User: The target is a tetratricopeptide repeat-containing protein from Alphaproteobacteria: MRKAADILYLLSTYAIKGQFVEKALIYSQSGHHLFPQDTRLLETYVFSLLLNGNYEKAEEVLKSTDIRSQNLDFLRLRLSMILKKTTEEKTQLARMYLST

The starting binder is a nanobody: QVQLVESGGGLVQAGGSLRLSCAASGSIALIIEMGWYRQAPGKQRELVAAIDFLGEIDYADSVKGRFTLSRDNAKNTVYLQMNSLKPEDTAVYYCNVKSRGDYWGQGTQVTVSS

Predicted complex (target, then binder):
Amino acid sequence: MRKAADILYLLSTYAIKGQFVEKALIYSQSGHHLFPQDTRLLETYVFSLLLNGNYEKAEEVLKSTDIRSQNLDFLRLRLSMILKKTTEEKTQLARMYLST
Amino acid sequence: QVQLVESGGGLVQAGGSLRLSCAASGSIALIIEMGWYRQAPGKQRELVAAIDFLGEIDYADSVKGRFTLSRDNAKNTVYLQMNSLKPEDTAVYYCNVKSRGDYWGQGTQVTVSS
């Protein structure tokens, strides 16, 4: 149903650009669920997860897909940097504790 | 939070070219959209060109074919190459970044003399 996928994609991108982050996630999640092979909807879904701070779910979704795109590769890199920074912050706090 | 550094404006003769640059720095996790708006005296601020998080570029009709927006993701920087400039392109050009908020540069003057 190309028209329904196009509508959900437009709603998702408008919500993202308007910074309605919860609506962006609702529309893009529905879009990806209904059209799991639509690359645009997967990209907007992953971006919406990141906007909402749902990093673990974003990682699950990215691991579960065989779809490849430049936008998805960029999102994978961005997510790995976010997760690495969080780990480094925890390690740094532990090191401070052990040094006292 | 987010600082925008604009450069490249100035005075140029009609038919000439200018290249604008805008670098975003600060607390930037995700950029939703980045680009350029302009405002001529007595007119409302209007979109010139913007690139979104998917890499899609939207140009104002009045600049299509003459202006080219490009992005360096590693530097969080956009460039506006302005060719075949006309006196009606005279305006203050503002960099805009949408990233957990809406951020504007101070503006750079572009003046195209006939």

Where do they meet?

Model: The site is mostly helical. It includes the target's hydrophobic I16, F47, L50 and L51, charged K17, E22 and R78, and Q19 in a loop. Numbering runs sequentially along each chain, without an antibody scheme. All structures and outcomes here are computed predictions about the interface, not measurements.

User: The starting design is the baseline for L30M+R100W. In the binder, CDR1's L30 rests on the target's F47, L50 and L51, and CDR3's R100 hydrogen-bonds to the L51 backbone. What happens?

Model: The modelled interaction gets much weaker, and no reliable pose emerges. Tryptophan may be a poor substitute for a flexible, charged arginine, but either edit could be responsible.

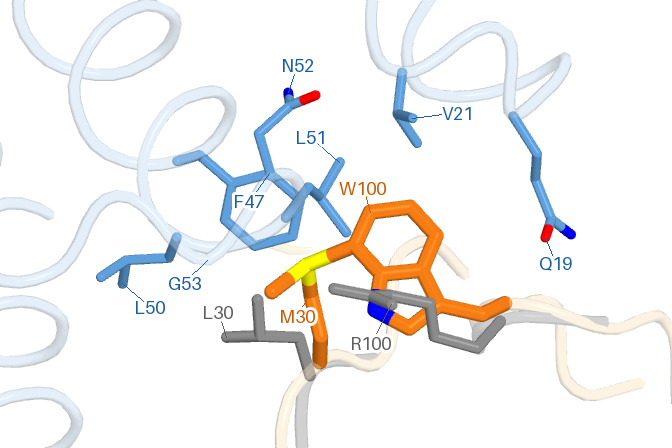
L30M+R100W overlaid on the earlier pose near F47, L50 and L51, with old side chains gray, new ones orange and target residues blue. Dashes in these pictures mark polar contacts in a single prediction; the text follows the consensus of the predictions, so the two can differ.

User: What about G26Q+A29T in CDR1? G26 has no consistent contact, and A29 only grazes the target's R78.

Model: Predicted affinity increases, making this the baseline. Q26 brushes R78 and M81, while the backbones of T29 and the binder's framework residue N73 hydrogen-bond to R78. Those bonds probably help anchor the binder, though neither edit can be credited alone.

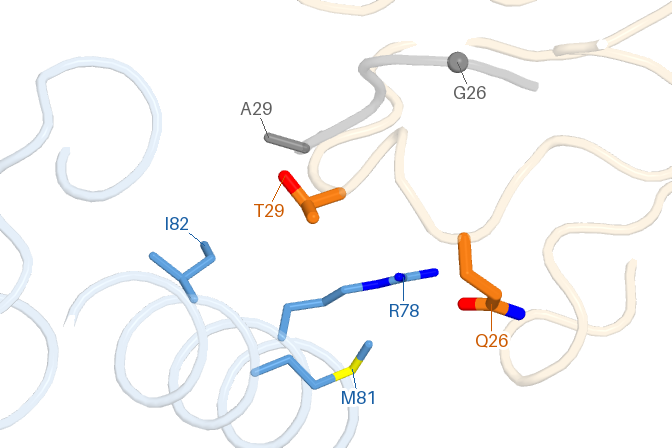
G26Q+A29T beside the target's R78, M81 and I82.

User: Next is L30E+I32F. L30 lies against F47, L50 and L51, and I32, also in CDR1, against the target's I16, K17, Q19 and F47.

Model: This pair comes out far behind in the prediction, with no dependable placement. Burying a glutamate among hydrophobic residues is usually costly, and phenylalanine may be too bulky at 32.

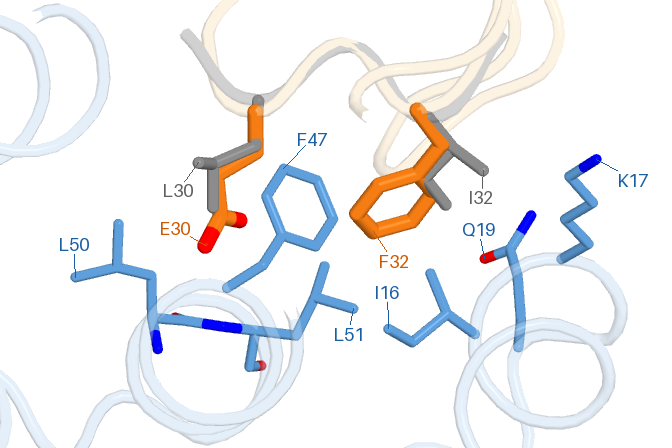
L30E+I32F overlaid on the earlier pose, with the target's I16, K17, F47 and L51.

User: And F53I+E56G in CDR2? F53 touches the target's I16, T44 and F47, while E56 just reaches its Y9.

Model: The variant is expected to be a much weaker binder, and its pose is uncertain. Isoleucine may not fill the space of the aromatic ring, or glycine may loosen the loop.

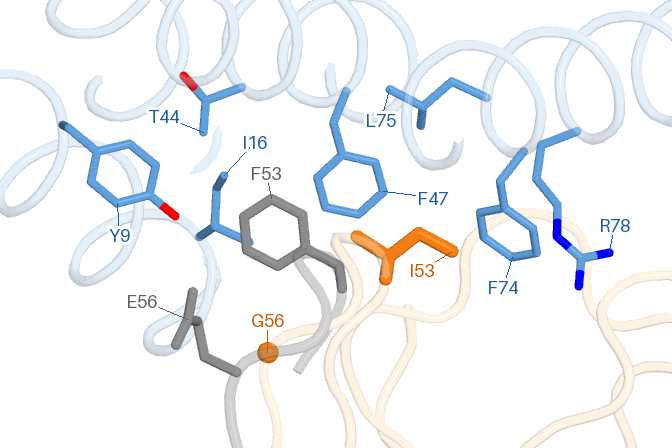
F53I+E56G with the target's Y9, I16, T44 and F47.

User: What does I32D do alone? The isoleucine contacts I16, K17, Q19 and F47.

Model: It is predicted to destabilize the complex severely, leaving no trustworthy pose. Although the target's positively charged K17 is close, this spot appears to need nonpolar contact more than an opposite charge.

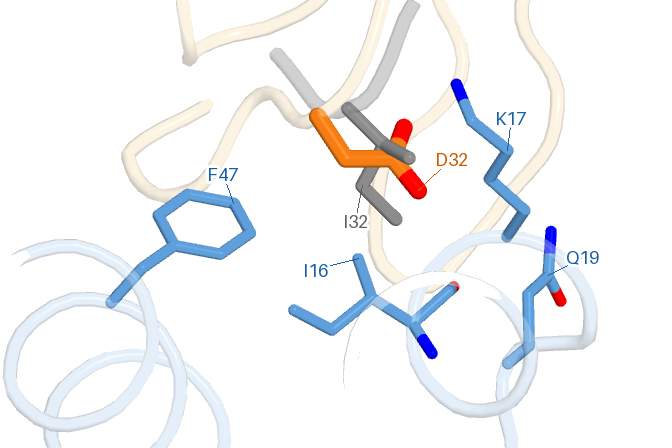
I32D near the target's I16, K17, Q19 and F47.

User: How about L30V, where leucine sits on F47, L50 and L51?

Model: The modelled interaction gets stronger, and V30 joins the baseline. Valine keeps all three partners. The binder's I32 gains L51 and F53 gains T13 and K17, while I32 and D52 stop packing against K17 and L54 leaves Y9. The shorter side chain plausibly lets its neighbours settle more snugly.

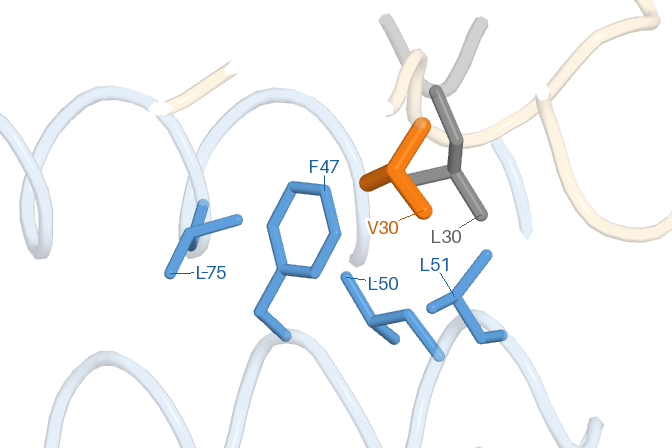
L30V against the target's F47, L50 and L51.

User: Now I31V+F53V. CDR1's I31 only skims F47, while F53 lies against T13, I16, K17 and F47.

Model: Predicted affinity decreases sharply, and the binder cannot be placed with confidence. Both rounds that remove the F53 ring fare badly, suggesting that its broad surface matters, but each includes another edit.

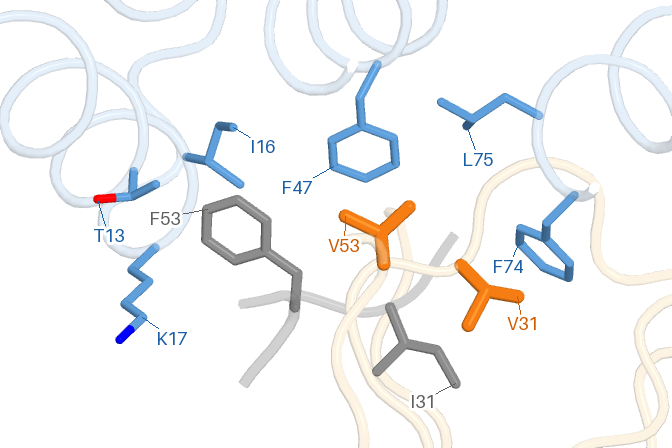
I31V+F53V with the target's T13, I16, K17 and F47.

User: What of Q26N+T29A? Q26 now hydrogen-bonds to R78 through backbone and side chain and touches M81. T29 has a backbone bond to R78 and touches I82.

Model: The pair comes out ahead in the prediction and becomes the baseline. N26 keeps the same contacts, and A29 keeps the backbone bond but loses I82. Shorter side chains may fit more easily around R78, though the contacts do not really explain the gain.

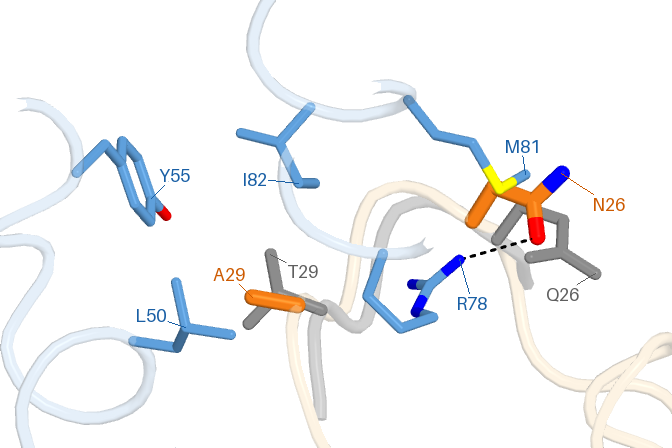
Q26N+T29A around the target's R78, M81 and I82.

User: Consider R100G. In this baseline, R100 leans on the target's V21, forms a salt bridge with E22 and hydrogen-bonds to N52.

Model: The modelled interaction gets far weaker. The binder adopts a different pose, with the G100 backbone bonding to the target's N71. Glycine cannot replace any of arginine's side-chain contacts, which likely help hold CDR3 in place.

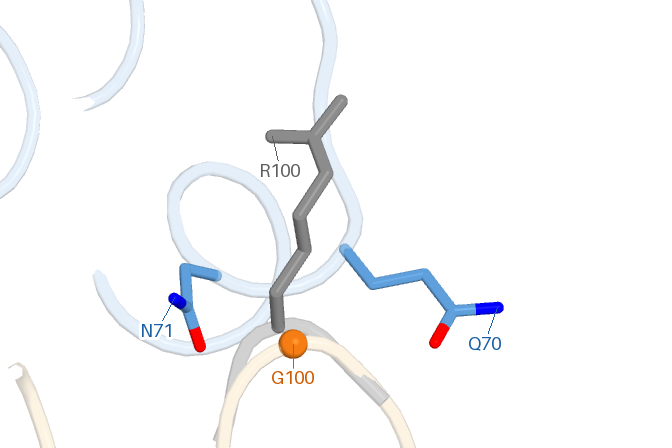
R100G near the target's Q70 and N71, with the old binder overlaid on the new pose.

User: And K98E+R100G? CDR3's K98 rests on Q19, and R100 engages V21, E22 and N52.

Model: This too is expected to be a much weaker binder. E98 still touches Q19 and the G100 backbone bonds to it, but the binder's S99 and D102 lose their bonds to Q19, and I32 loses F47. Removing the arginine could be enough to account for this, so the effect of E98 is unclear.

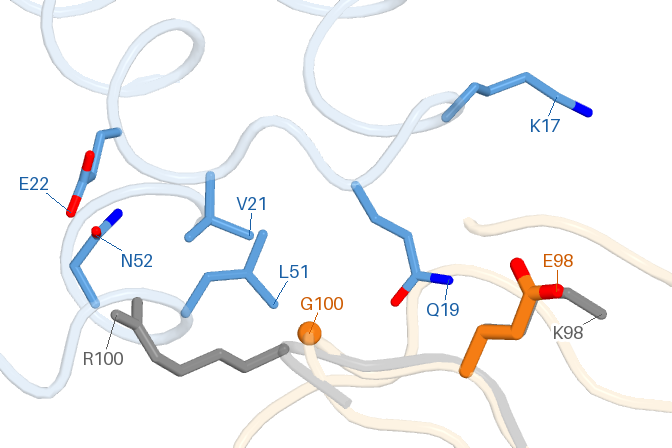
K98E+R100G with the target's Q19, V21, E22 and N52.

User: What happens with A29W+R100F? A29 bonds to R78 through its backbone, and R100 has those same three partners.

Model: The prediction puts it far behind and offers no reliable pose. Phenylalanine cannot form the salt bridge to E22, and tryptophan may crowd position 29.

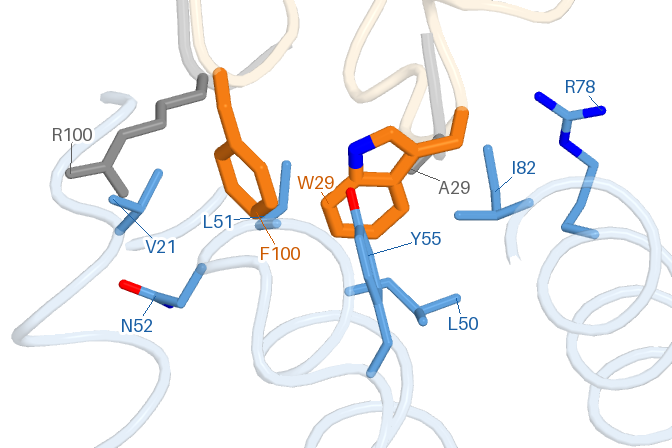
A29W+R100F overlaid on the earlier pose, near the target's V21, N52, Y55 and R78.

User: What about A29S, again at the residue whose backbone holds R78?

Model: Predicted affinity is essentially unchanged, so the baseline keeps alanine. Serine retains the R78 bond, touches L50 and hydrogen-bonds to the L50 backbone. That new bond may only repay the cost of taking a hydroxyl out of water.

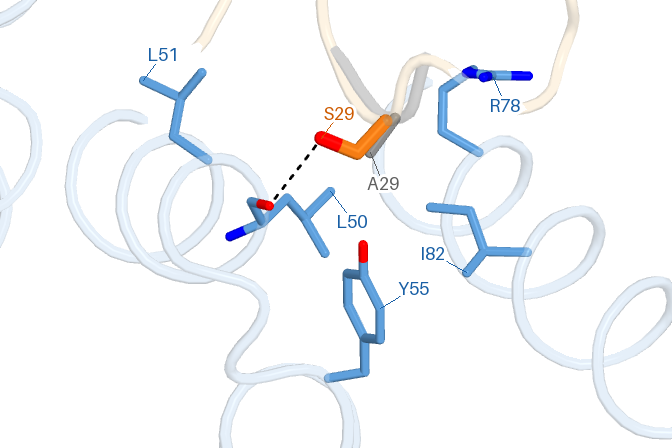
A29S beside the target's L50 and R78.

User: Next, A29Q+I32L. A29 has its backbone bond to R78, and I32 contacts I16, Q19, F47 and L51.

Model: Together they are predicted to destabilize the complex greatly. Q29 keeps R78, bonds to Y55 and touches I82, while L32 loses L51. The pose shifts, and despite new contacts elsewhere, the binder loses N26's backbone bond to R78, F53's contact with T13 and K98's with Q19. Either edit may push CDR1 out of position.

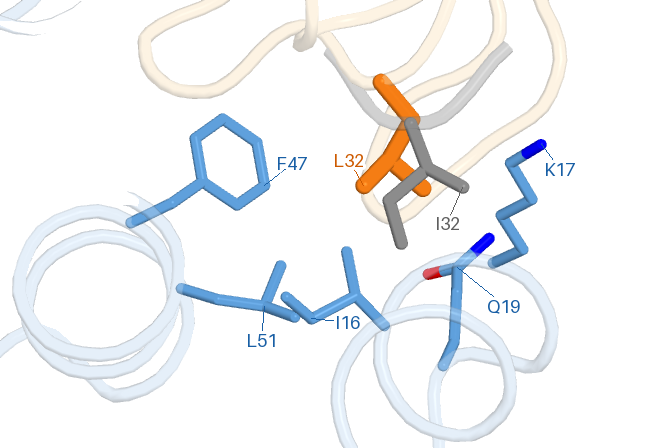
I32L with the target's I16, Q19, F47 and L51.

User: How does V30L fare on this baseline? Valine touches F47, L50 and L51.

Model: The modelled interaction gets much weaker. Leucine keeps those partners and adds I82, and the binder's N76 picks up R78. However, the N26 and I28 backbones lose R78, and K98 loses Q19. As the earlier swap also suggests, leucine seems too long for the loop to sit well.

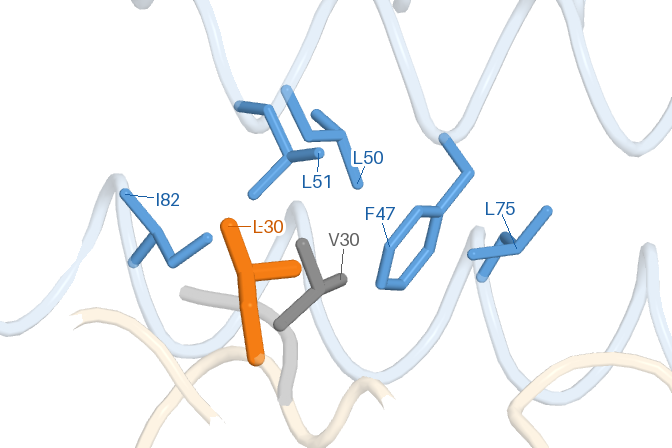
V30L among the target's F47, L50, L51 and I82.

User: And A29L, replacing the alanine backbone-bonded to R78?

Model: Predicted affinity decreases steeply. L29 keeps that bond and reaches I82, and N76 bonds to R78, but N26 loses its backbone bond to R78 and R100 its bond to N52. Since serine is tolerated here, bulk is the likely problem.

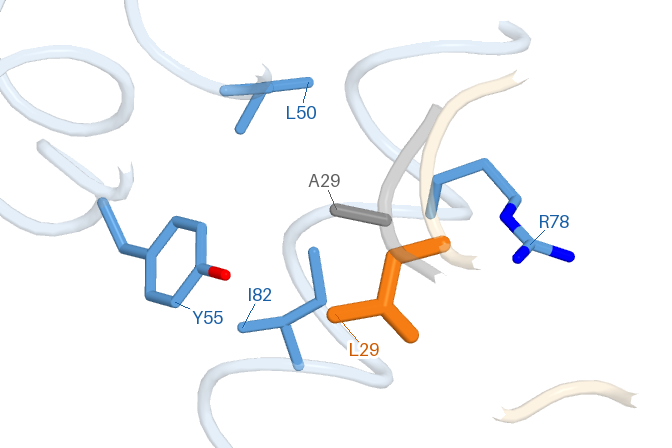
A29L near the target's L50, Y55, R78 and I82.

User: What about D52N+K98H? The binder's D52, in CDR2, forms a salt bridge with K17, and K98 rests on Q19.

Model: This variant comes out far behind in the prediction. The new asparagine only grazes K17, and H98 hydrogen-bonds to Q19. I32 loses Q19, and R100 trades V21 and E22 for the L51 backbone. Losing both salt bridges is a plausible cause, though the edits' shares cannot be separated.

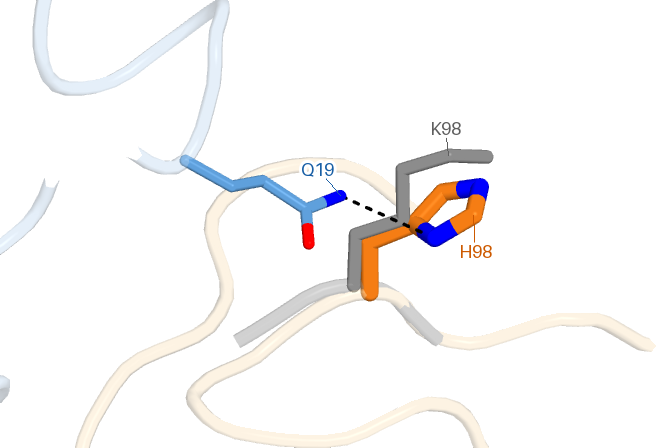
K98H beside the target's Q19.

User: Now G101N, at a CDR3 glycine that makes only slight contact with Q19.

Model: The modelled interaction stays about the same, and so does the baseline. Asparagine also just brushes Q19, so this side chain probably contributes little.

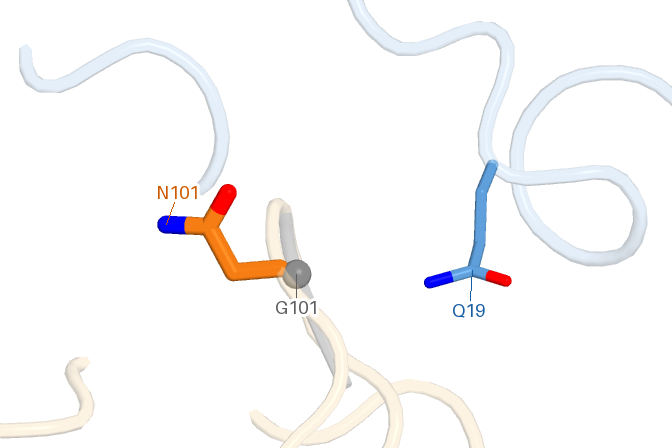
G101N next to the target's Q19.

User: And I28L+I32V? CDR1's I28 bonds to R78 through its backbone, and I32 touches I16, Q19, F47 and L51.

Model: The prediction is roughly level, and neither edit is kept. L28 preserves the backbone bond. V32 holds I16 and L51, exchanging Q19 and F47 for K17, and the G101 backbone gains a bond to Q19. These conservative swaps appear to maintain the fit.

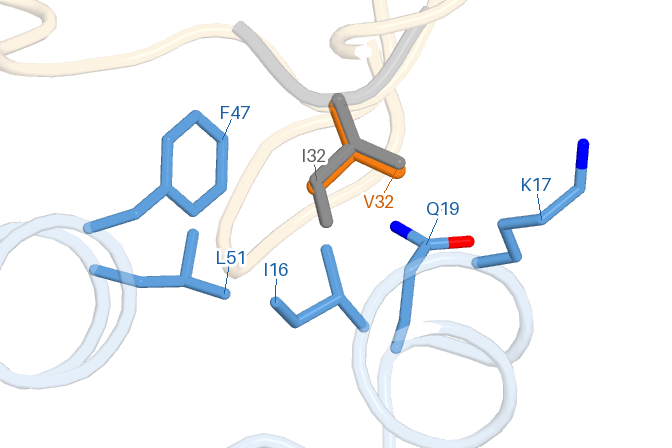
I32V with the target's I16, K17 and L51.

User: Which design is best overall?

Model: It is the baseline set by Q26N+T29A, which differs from the start by G26N+L30V. It is expected to be a much stronger binder than the starting design, and its interface is predicted with confidence.

Its sequence is: QVQLVESGGGLVQAGGSLRLSCAASNSIAVIIEMGWYRQAPGKQRELVAAIDFLGEIDYADSVKGRFTLSRDNAKNTVYLQMNSLKPEDTAVYYCNVKSRGDYWGQGTQVTVSS

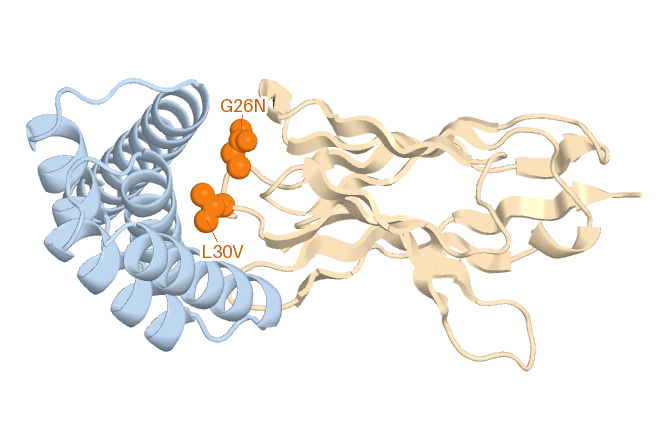
The whole final complex, with the target pale blue, the binder pale orange and the side chains changed by G26N+L30V as orange spheres.

User: What does this target want from a binder?

Model: The predictions favor a compact CDR1 whose backbone bonds to the target's R78 at binder positions 26, 28 and 29, with asparagine at 26 and a small residue, alanine or serine, at 29. The hydrophobic patch of I16, F47, L50 and L51 suits valine at binder position 30, isoleucine or perhaps valine at 32, and probably an aromatic ring at 53.

Around that core, they favor arginine at 100, facing the target's V21, E22 and N52, and CDR3 hydrogen bonds to Q19. The binder's acidic D52 and E56 pair with K17 and look worth keeping, though neither is changed alone.

The predictions argue against bulk at 29, leucine at 30, negative charge on the hydrophobic patch and loss of R100. An extra contact is no gain if it appears to pull the loop away from R78.